# Reading an antibody interface on an ArsR-type protein

The starting design is an antibody Fv set against an HTH arsR-type domain-containing protein from Thermanaerothrix. Its heavy chain (HC) makes most of the contacts, with the light chain (LC) assisting. All structures and effects described here are computational predictions, judged at the interface and not measured.

Target sequence: MNENSAFTDPYDSLAALFRALSHPARLAILEVLREGEACVCHIETLLGLRQAYVSQQLMLLRQSRLVSMRRQGWNVFYYISDPRVFEVLDQARAMLPAPLPPLPRTPASQCTCPKCRIAPQMQ

Starting design: VH: EVQLVQSGAEVKKPGESLRISCKGSGYTFEFYFIEWVRQMPGKGLEWMGDIDPEHDDINYSPSFQGHVTISADKSISTAYLQWSSLKASDTAMYYCARLEDIEIRAMDYWGQGTLVTVSS VL: DIVMTQTPLSLPVTPGEPASISCKSSQSLLSKDNGKNYLTWYLQKPGQSPQLLIYWASNRASGVPDRFSGSGSGTDFTLKISRVEAEDVGVYYCQNNNEYPSTFGQGTKLEIK

Folding the sequences together gives this model.
Amino acid sequence: MNENSAFTDPYDSLAALFRALSHPARLAILEVLREGEACVCHIETLLGLRQAYVSQQLMLLRQSRLVSMRRQGWNVFYYISDPRVFEVLDQARAMLPAPLPPLPRTPASQCTCPKCRIAPQMQ
Amino acid sequence: EVQLVQSGAEVKKPGESLRISCKGSGYTFEFYFIEWVRQMPGKGLEWMGDIDPEHDDINYSPSFQGHVTISADKSISTAYLQWSSLKASDTAMYYCARLEDIEIRAMDYWGQGTLVTVSS
Amino acid sequence: DIVMTQTPLSLPVTPGEPASISCKSSQSLLSKDNGKNYLTWYLQKPGQSPQLLIYWASNRASGVPDRFSGSGSGTDFTLKISRVEAEDVGVYYCQNNNEYPSTFGQGTKLEIK
């Protein structure tokens, strides 16, 4: 028997979801992806984070099934696989005493990532 | 620890079918591409193709398109390389390897190789 | 397809001395998207599977001794071993992963003379 009682075992999956959300970099990445899919280089540029660190955080978000990816050649685009996560996050934001500042924005004309260079997928 | 374990050596005749396997352990299998590399006797390395096991998305080298089939079964953490009709020229060592990170694009862990010998 | 050309194909070296291997690609391996050179180096020791040495042209993989270094950009790349040891014998391959299909150089066989 693990340290958790059998009565609490059903909450393991819900706890894993919240562990995936309990990190500032992962929350910021989710906010970047709210606007649409992005490559690692776009996320690096917006958040000022290093590639290896962003990739590590994306892997953790994939393990929680919140983020997935697709490829086009060697270009990889990450996207939100369960947008209901934002309903959770938006309610959690409402519990804070002050609103969070908006993420930095990079104009499309200044970004060289595959998303901006190939032309945005508008929908 | 991360490991890729390939199926054992095969001796076959021309025209026979064959499927060799590559089982990953010590990591989340479907999150990493599996690469297949051929090495003919006394020759260098040749990239054959890869698979994203999460989405069953496959790329083939043009030299191998239509000659082999790459597949995976993520429920048992296994990738496959398959021929429907072997030729003597398929005699080679076949490696699987894990692509560490799509942003790095390097094969960080390799299987031990599967020697396939096709002779009459 | 991007053609990868290695020189020399055979490299006899006295132990303790430096070694240098050139790899040239027929097209640039510098990604327009992130500025990384998608050039990878592998070593295949006798009787073994290949092992990763260098990624992004110059980054050593985990566990690779610092006597190995990679350099170059675009189409011209170099792997250097500052002091060759007996365990360094084998065949060194460069690989293109900037565009599909991925392609390998012919290999450079490093031997102790």

Numbering runs sequentially along each chain, not by an antibody scheme. Antibody residues carry HC or LC, and unprefixed residues belong to the target.

In CDR-H1, HC Phe31 rests against Met59, Arg62, Gln63 and Arg65. Acidic side chains meet the target's arginines: HC Glu30 pairs with Arg65, HC Glu54 with Arg62 and Arg65, and HC Asp50 and HC Asp57 with Arg71. CDR-H3 and CDR-L3 gather around Trp74, in a target loop.

Each variant is compared with the parent sequence, meaning the best design up to that point.

## 1. HC position 31

With tyrosine in place of HC Phe31, predicted affinity decreases sharply. The phenylalanine lies against the helix bearing Met59, Arg62 and Gln63, and hydrogen-bonds to Arg62 through the backbone. The variant cannot be placed reliably on the target. Tyrosine adds only a hydroxyl, so the site may lack room or a partner for that polar group.

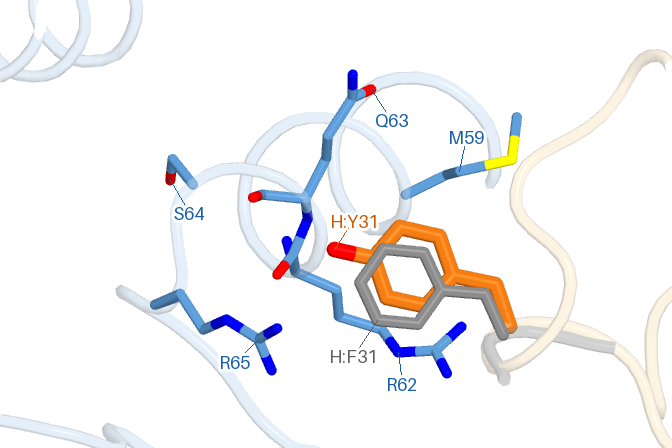
Tyrosine in place of HC Phe31 near Met59, Arg62, Gln63 and Arg65, with the old side chain gray, the new one orange and target residues blue. In every panel, a dashed line is a polar contact in that particular model; the discussion ignores those that don't recur across predictions.

## 2. LC position 98

Leucine in place of LC Asn98 is expected to give a much weaker binder. This CDR-L3 asparagine only grazes Trp74, yet the variant has no dependable docked arrangement. So light a contact does not explain the loss; the polar side chain may help shape the loop.

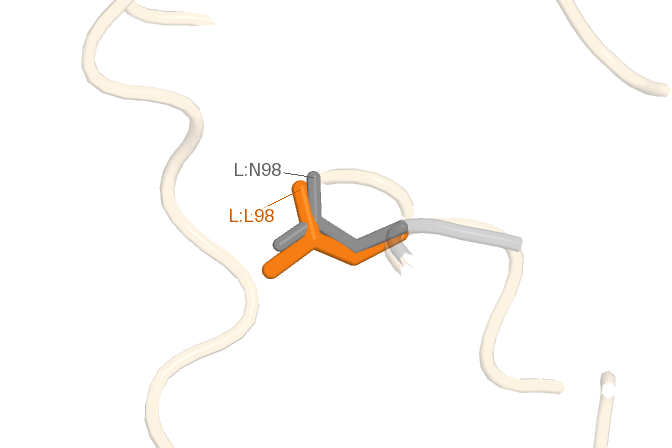
Leucine in place of LC Asn98, with no target residue near enough to be drawn.

## 3. LC position 97

Threonine goes in place of LC Asn97, and the modelled interface improves. Both residues sit against Trp74, while LC Tyr100 loses its hydrogen bond to Arg71 and its packing with Gly73 and Trp74. The contacts therefore do not account for the gain, although threonine's methyl group may suit the indole ring. The change is carried forward.

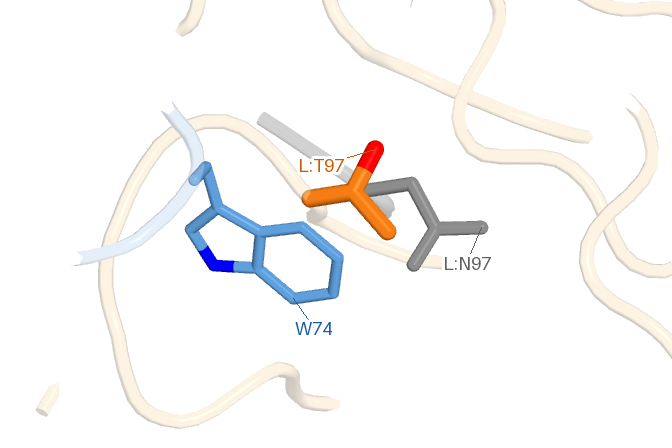
Threonine in place of LC Asn97, beside Trp74.

## 4. HC positions 54 and 103, LC position 100

This variant has arginine in place of HC Glu54, threonine in place of HC Glu103 and methionine in place of LC Tyr100. The modelled interface deteriorates badly, and no trustworthy complex emerges.

In the parent sequence, HC Glu54 forms a salt bridge with Arg62, HC Glu103 lies against Val40, and LC Tyr100 brushes Trp74. Putting a positive charge beside Arg62 is a plausible culprit, but the changes cannot be judged separately.

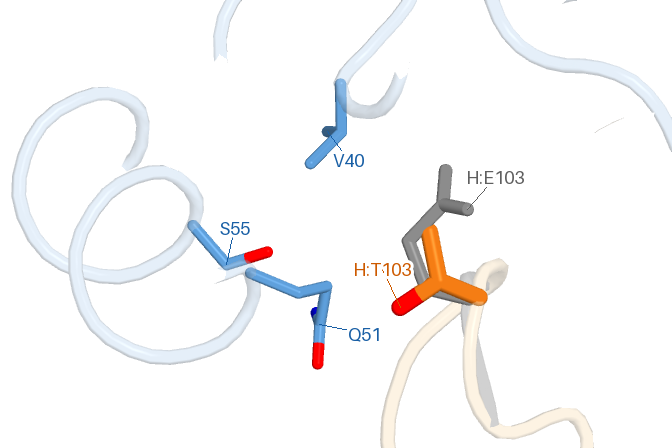
Threonine in place of HC Glu103, overlaid on the parent's pose near Val40, Gln51 and Ser55.

## 5. HC position 52

Predicted affinity falls steeply with arginine in place of HC Asp52. The CDR-H2 aspartate makes only glancing contact with Met69 and Arg71, and the variant's position on the target becomes uncertain. A long, positive side chain probably suits this arginine-rich surface poorly, even where no salt bridge is broken.

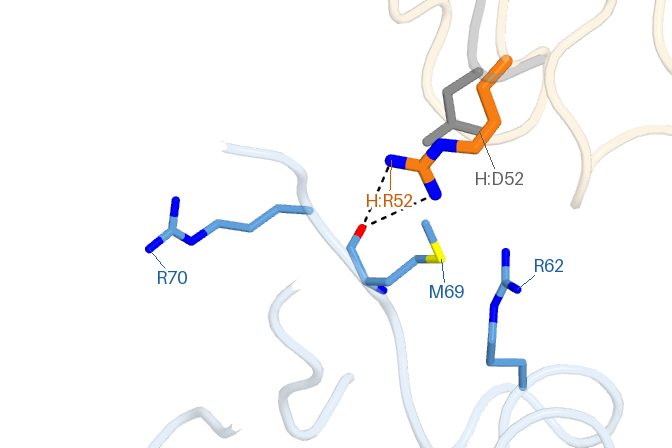
Arginine in place of HC Asp52, near Arg62, Met69 and Arg70.

## 6. HC positions 31 and 59, LC position 100

Glutamate in place of HC Phe31, tyrosine in place of HC Asn59 and leucine in place of LC Tyr100 together make a far weaker predicted binder. No reliable binding mode is found.

HC Asn59 only skims Arg71 and Gly73 in the parent sequence, as LC Tyr100 does Trp74. The most substantial contact at stake is the HC Phe31 ring against Met59, Arg62 and Gln63. Glutamate would be a poor substitute for that nonpolar surface, though this variant does not isolate it.

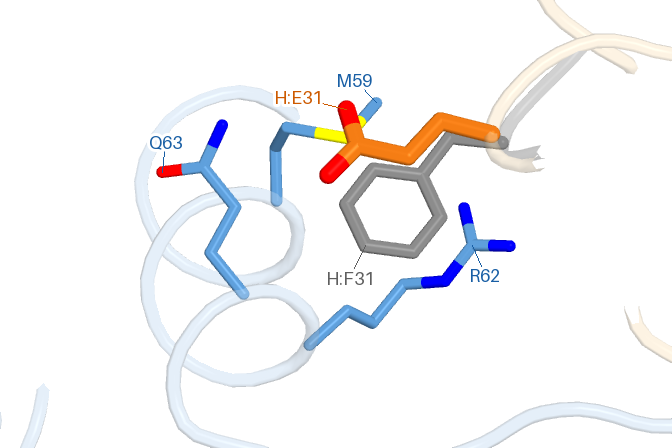
Glutamate in place of HC Phe31, overlaid on the parent's pose with Met59, Arg62 and Gln63.

## 7. HC position 31

With tryptophan in place of HC Phe31, the modelled interface deteriorates severely. The phenyl ring's fit against Met59, Arg62 and Gln63 gives way to a complex that cannot be modelled with confidence. Taken with the tyrosine result, this suggests that being aromatic is not enough: the site seems to need phenylalanine's size and lack of polarity.

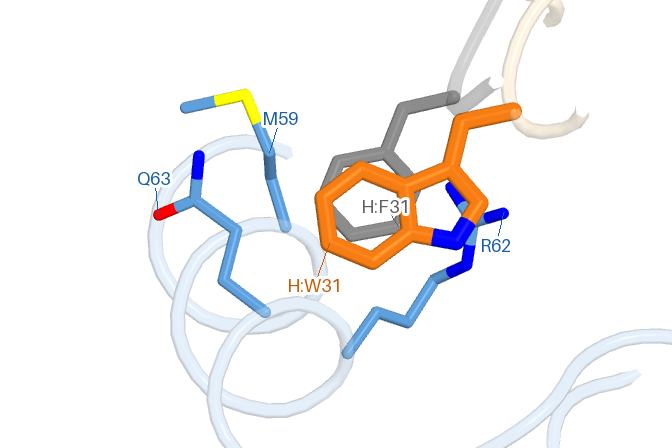
Tryptophan in place of HC Phe31, beside Met59, Arg62 and Gln63.

## 8. HC position 33

Leucine in place of HC Phe33 increases predicted affinity. The CDR-H1 phenylalanine touches both Met69 and Arg71, whereas leucine keeps only Arg71. A smaller hydrophobic group may let the arginine settle more comfortably among its acidic partners, though the contacts do not show this. The variant becomes the parent sequence.

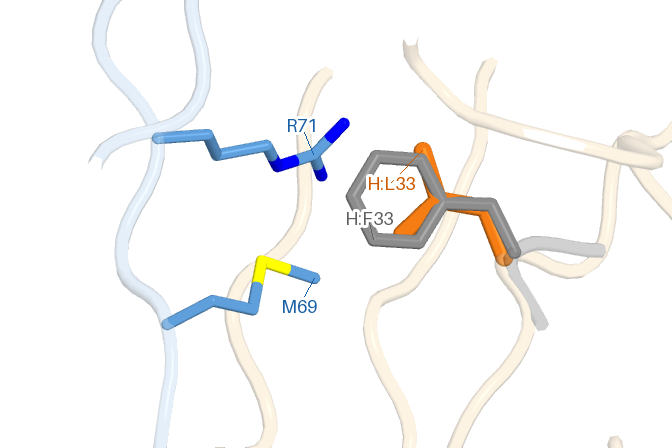
Leucine in place of HC Phe33, with Met69 and Arg71.

## 9. HC positions 100 and 104, LC position 100

Here glycine goes in place of HC Glu100, aspartate in place of HC Ile104 and isoleucine in place of LC Tyr100. The result is expected to be a stronger binder, and all three changes are kept.

Neither CDR-H3 position touches the target consistently, before or after. LC Tyr100 has regained its earlier contacts in this parent sequence; isoleucine preserves those with Gly73 and Trp74 but cannot hydrogen-bond to Arg71. HC Asp57 also stops packing against Arg71.

Meanwhile, HC Leu99 comes against Trp74, and LC Glu99 gains a backbone hydrogen bond to it. The loops may be closing more snugly around the tryptophan, but no single change can be credited.

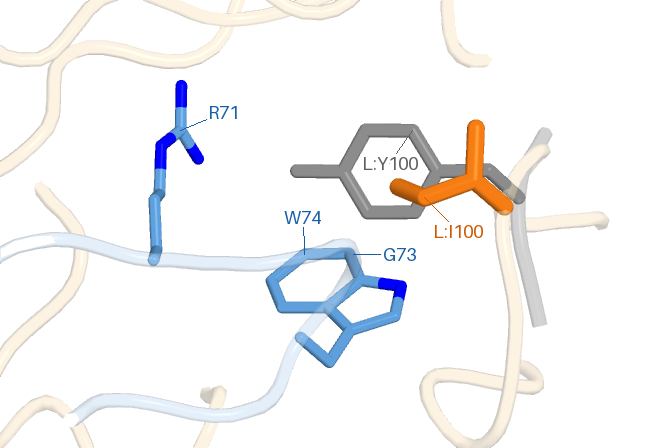
Isoleucine in place of LC Tyr100, near Arg71, Gly73 and Trp74.

## 10. HC positions 57 and 105, LC position 102

Predicted affinity drops a long way with glutamate in place of HC Asp57, proline in place of HC Arg105 and tyrosine in place of LC Ser102. The variant finds no convincing placement.

In the parent sequence, HC Asp57 holds Arg71 through a salt bridge and a backbone hydrogen bond. HC Arg105 lies along Trp74 and hydrogen-bonds to its backbone and to Asn75, while LC Ser102 also touches Trp74. Glutamate moves a charge outward, proline cannot donate hydrogen bonds, and tyrosine adds bulk, so any of them could contribute.

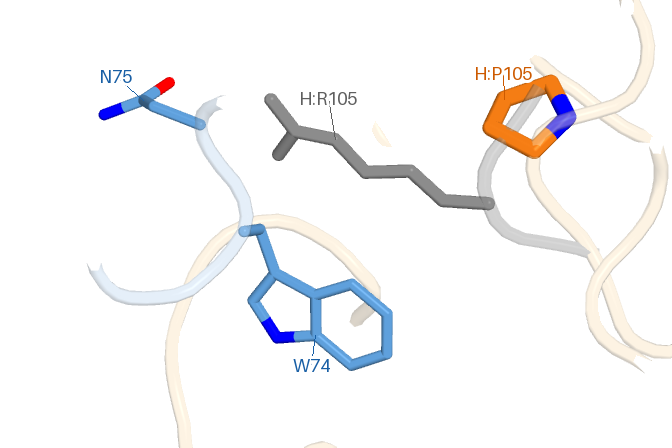
Proline in place of HC Arg105, overlaid on the parent's pose with Trp74 and Asn75.

## 11. LC position 102

Phenylalanine in place of LC Ser102 makes the modelled interface deteriorate markedly. Like serine, it contacts Trp74, but its neighbours give way. LC Thr97 and LC Glu99 lose their contacts with Trp74, and LC Ile100 leaves Gly73. The ring probably crowds this site, as tyrosine may have done in the previous variant.

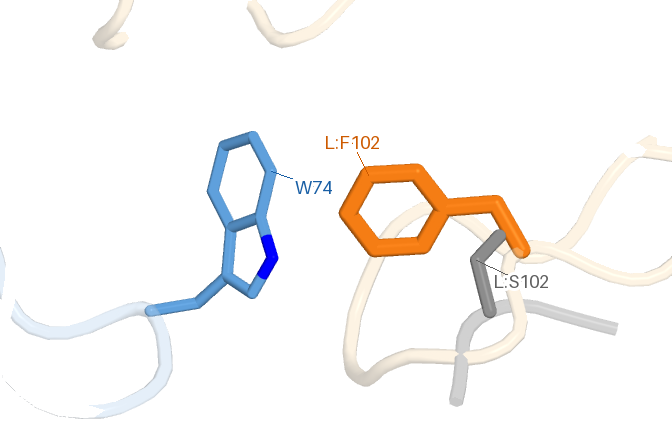
Phenylalanine in place of LC Ser102, beside Trp74.

## 12. HC position 54

The variant with tyrosine in place of HC Glu54 is expected to bind much more weakly. Glutamate provides a salt bridge to Arg62 and a hydrogen bond to Ser68, while tyrosine merely brushes Arg65 and Ser68.

New hydrogen bonds join HC His55 to Tyr79 and HC Glu103 to Tyr78. However, HC Phe31 loses Met59, HC Leu99 loses Trp74 and HC Glu103 loses Gln51. The acid seems to help position the whole antibody, which also fits the variant carrying arginine here.

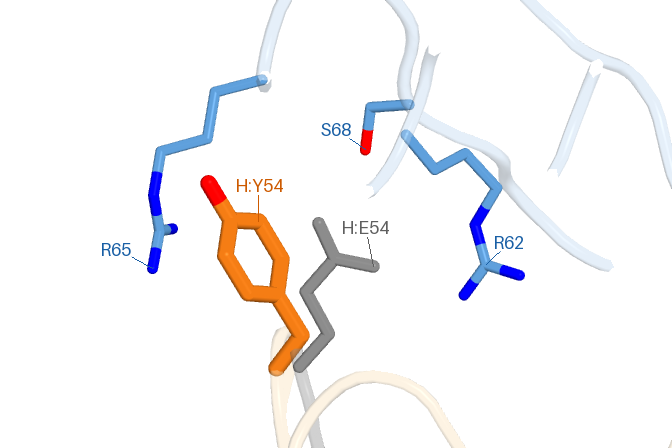
Tyrosine in place of HC Glu54, near Arg62, Arg65 and Ser68.

## 13. HC position 50

Predicted affinity decreases with glutamine in place of HC Asp50. The salt bridge from this CDR-H2 position to Arg71 becomes a hydrogen bond. The partner is retained, which suggests that the negative charge itself matters, although glutamine is also longer.

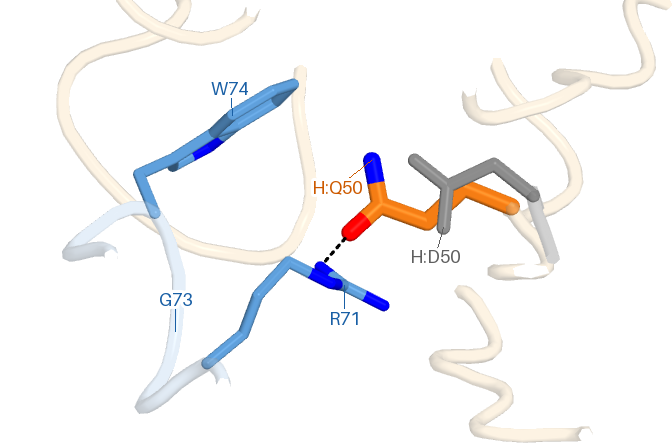
Glutamine in place of HC Asp50, with Arg71, Gly73 and Trp74.

## 14. HC position 28

With alanine in place of HC Thr28, the modelled interface improves. The threonine, in CDR-H1, has no lasting target contact, and alanine just reaches Gln63. Elsewhere, HC Leu99 loses its contact with Trp74. These small shifts do not clearly explain the gain. The change is retained.

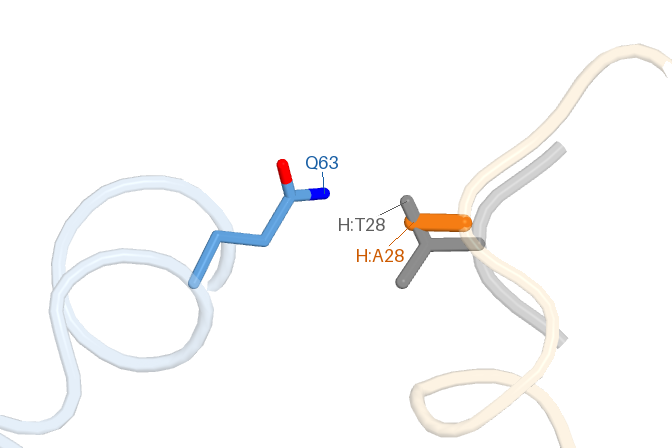
Alanine in place of HC Thr28, near Gln63.

## What the predictions favor

Variant 14 is the best design overall, with a confidently modelled interface and much higher predicted affinity than the start. It carries HC Ala28, HC Leu33, HC Gly100, HC Asp104, LC Thr97 and LC Ile100.

Final design: VH: EVQLVQSGAEVKKPGESLRISCKGSGYAFEFYLIEWVRQMPGKGLEWMGDIDPEHDDINYSPSFQGHVTISADKSISTAYLQWSSLKASDTAMYYCARLGDIEDRAMDYWGQGTLVTVSS VL: DIVMTQTPLSLPVTPGEPASISCKSSQSLLSKDNGKNYLTWYLQKPGQSPQLLIYWASNRASGVPDRFSGSGSGTDFTLKISRVEAEDVGVYYCQNTNEIPSTFGQGTKLEIK

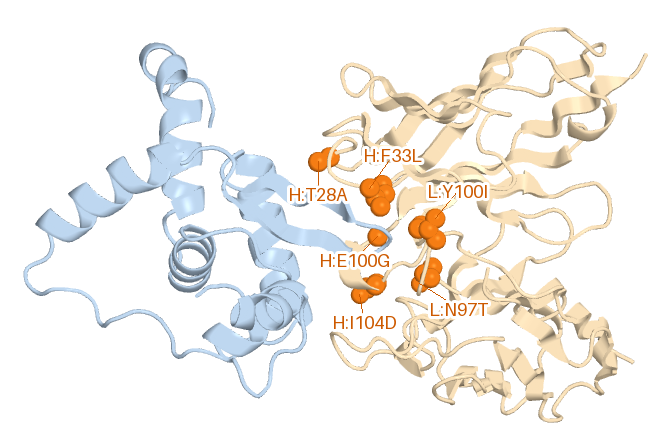
The final complex, with the target pale blue, the antibody pale orange and side chains that differ from the start as orange spheres.

Against the helix bearing Met59, Arg62 and Gln63, the predictions favor phenylalanine at HC 31 over larger or more polar rings. Facing the target's arginines, they favor acids: HC Glu54 for Arg62 and HC Asp50 for Arg71, with leucine alongside at HC 33. HC Glu30 and HC Asp57 also form salt bridges, to Arg65 and Arg71, though neither is tested alone.

Around Trp74, the favored arrangement combines HC Arg105 with modestly sized side chains: LC Thr97, LC Ile100 and LC Ser102. The models argue against aromatic bulk at LC 102, neutralizing the acids at HC 50 or HC 54, and adding positive charge to CDR-H2. Even lightly contacting residues deserve care, since arginine in place of HC Asp52 and leucine in place of LC Asn98 each bring a large predicted loss.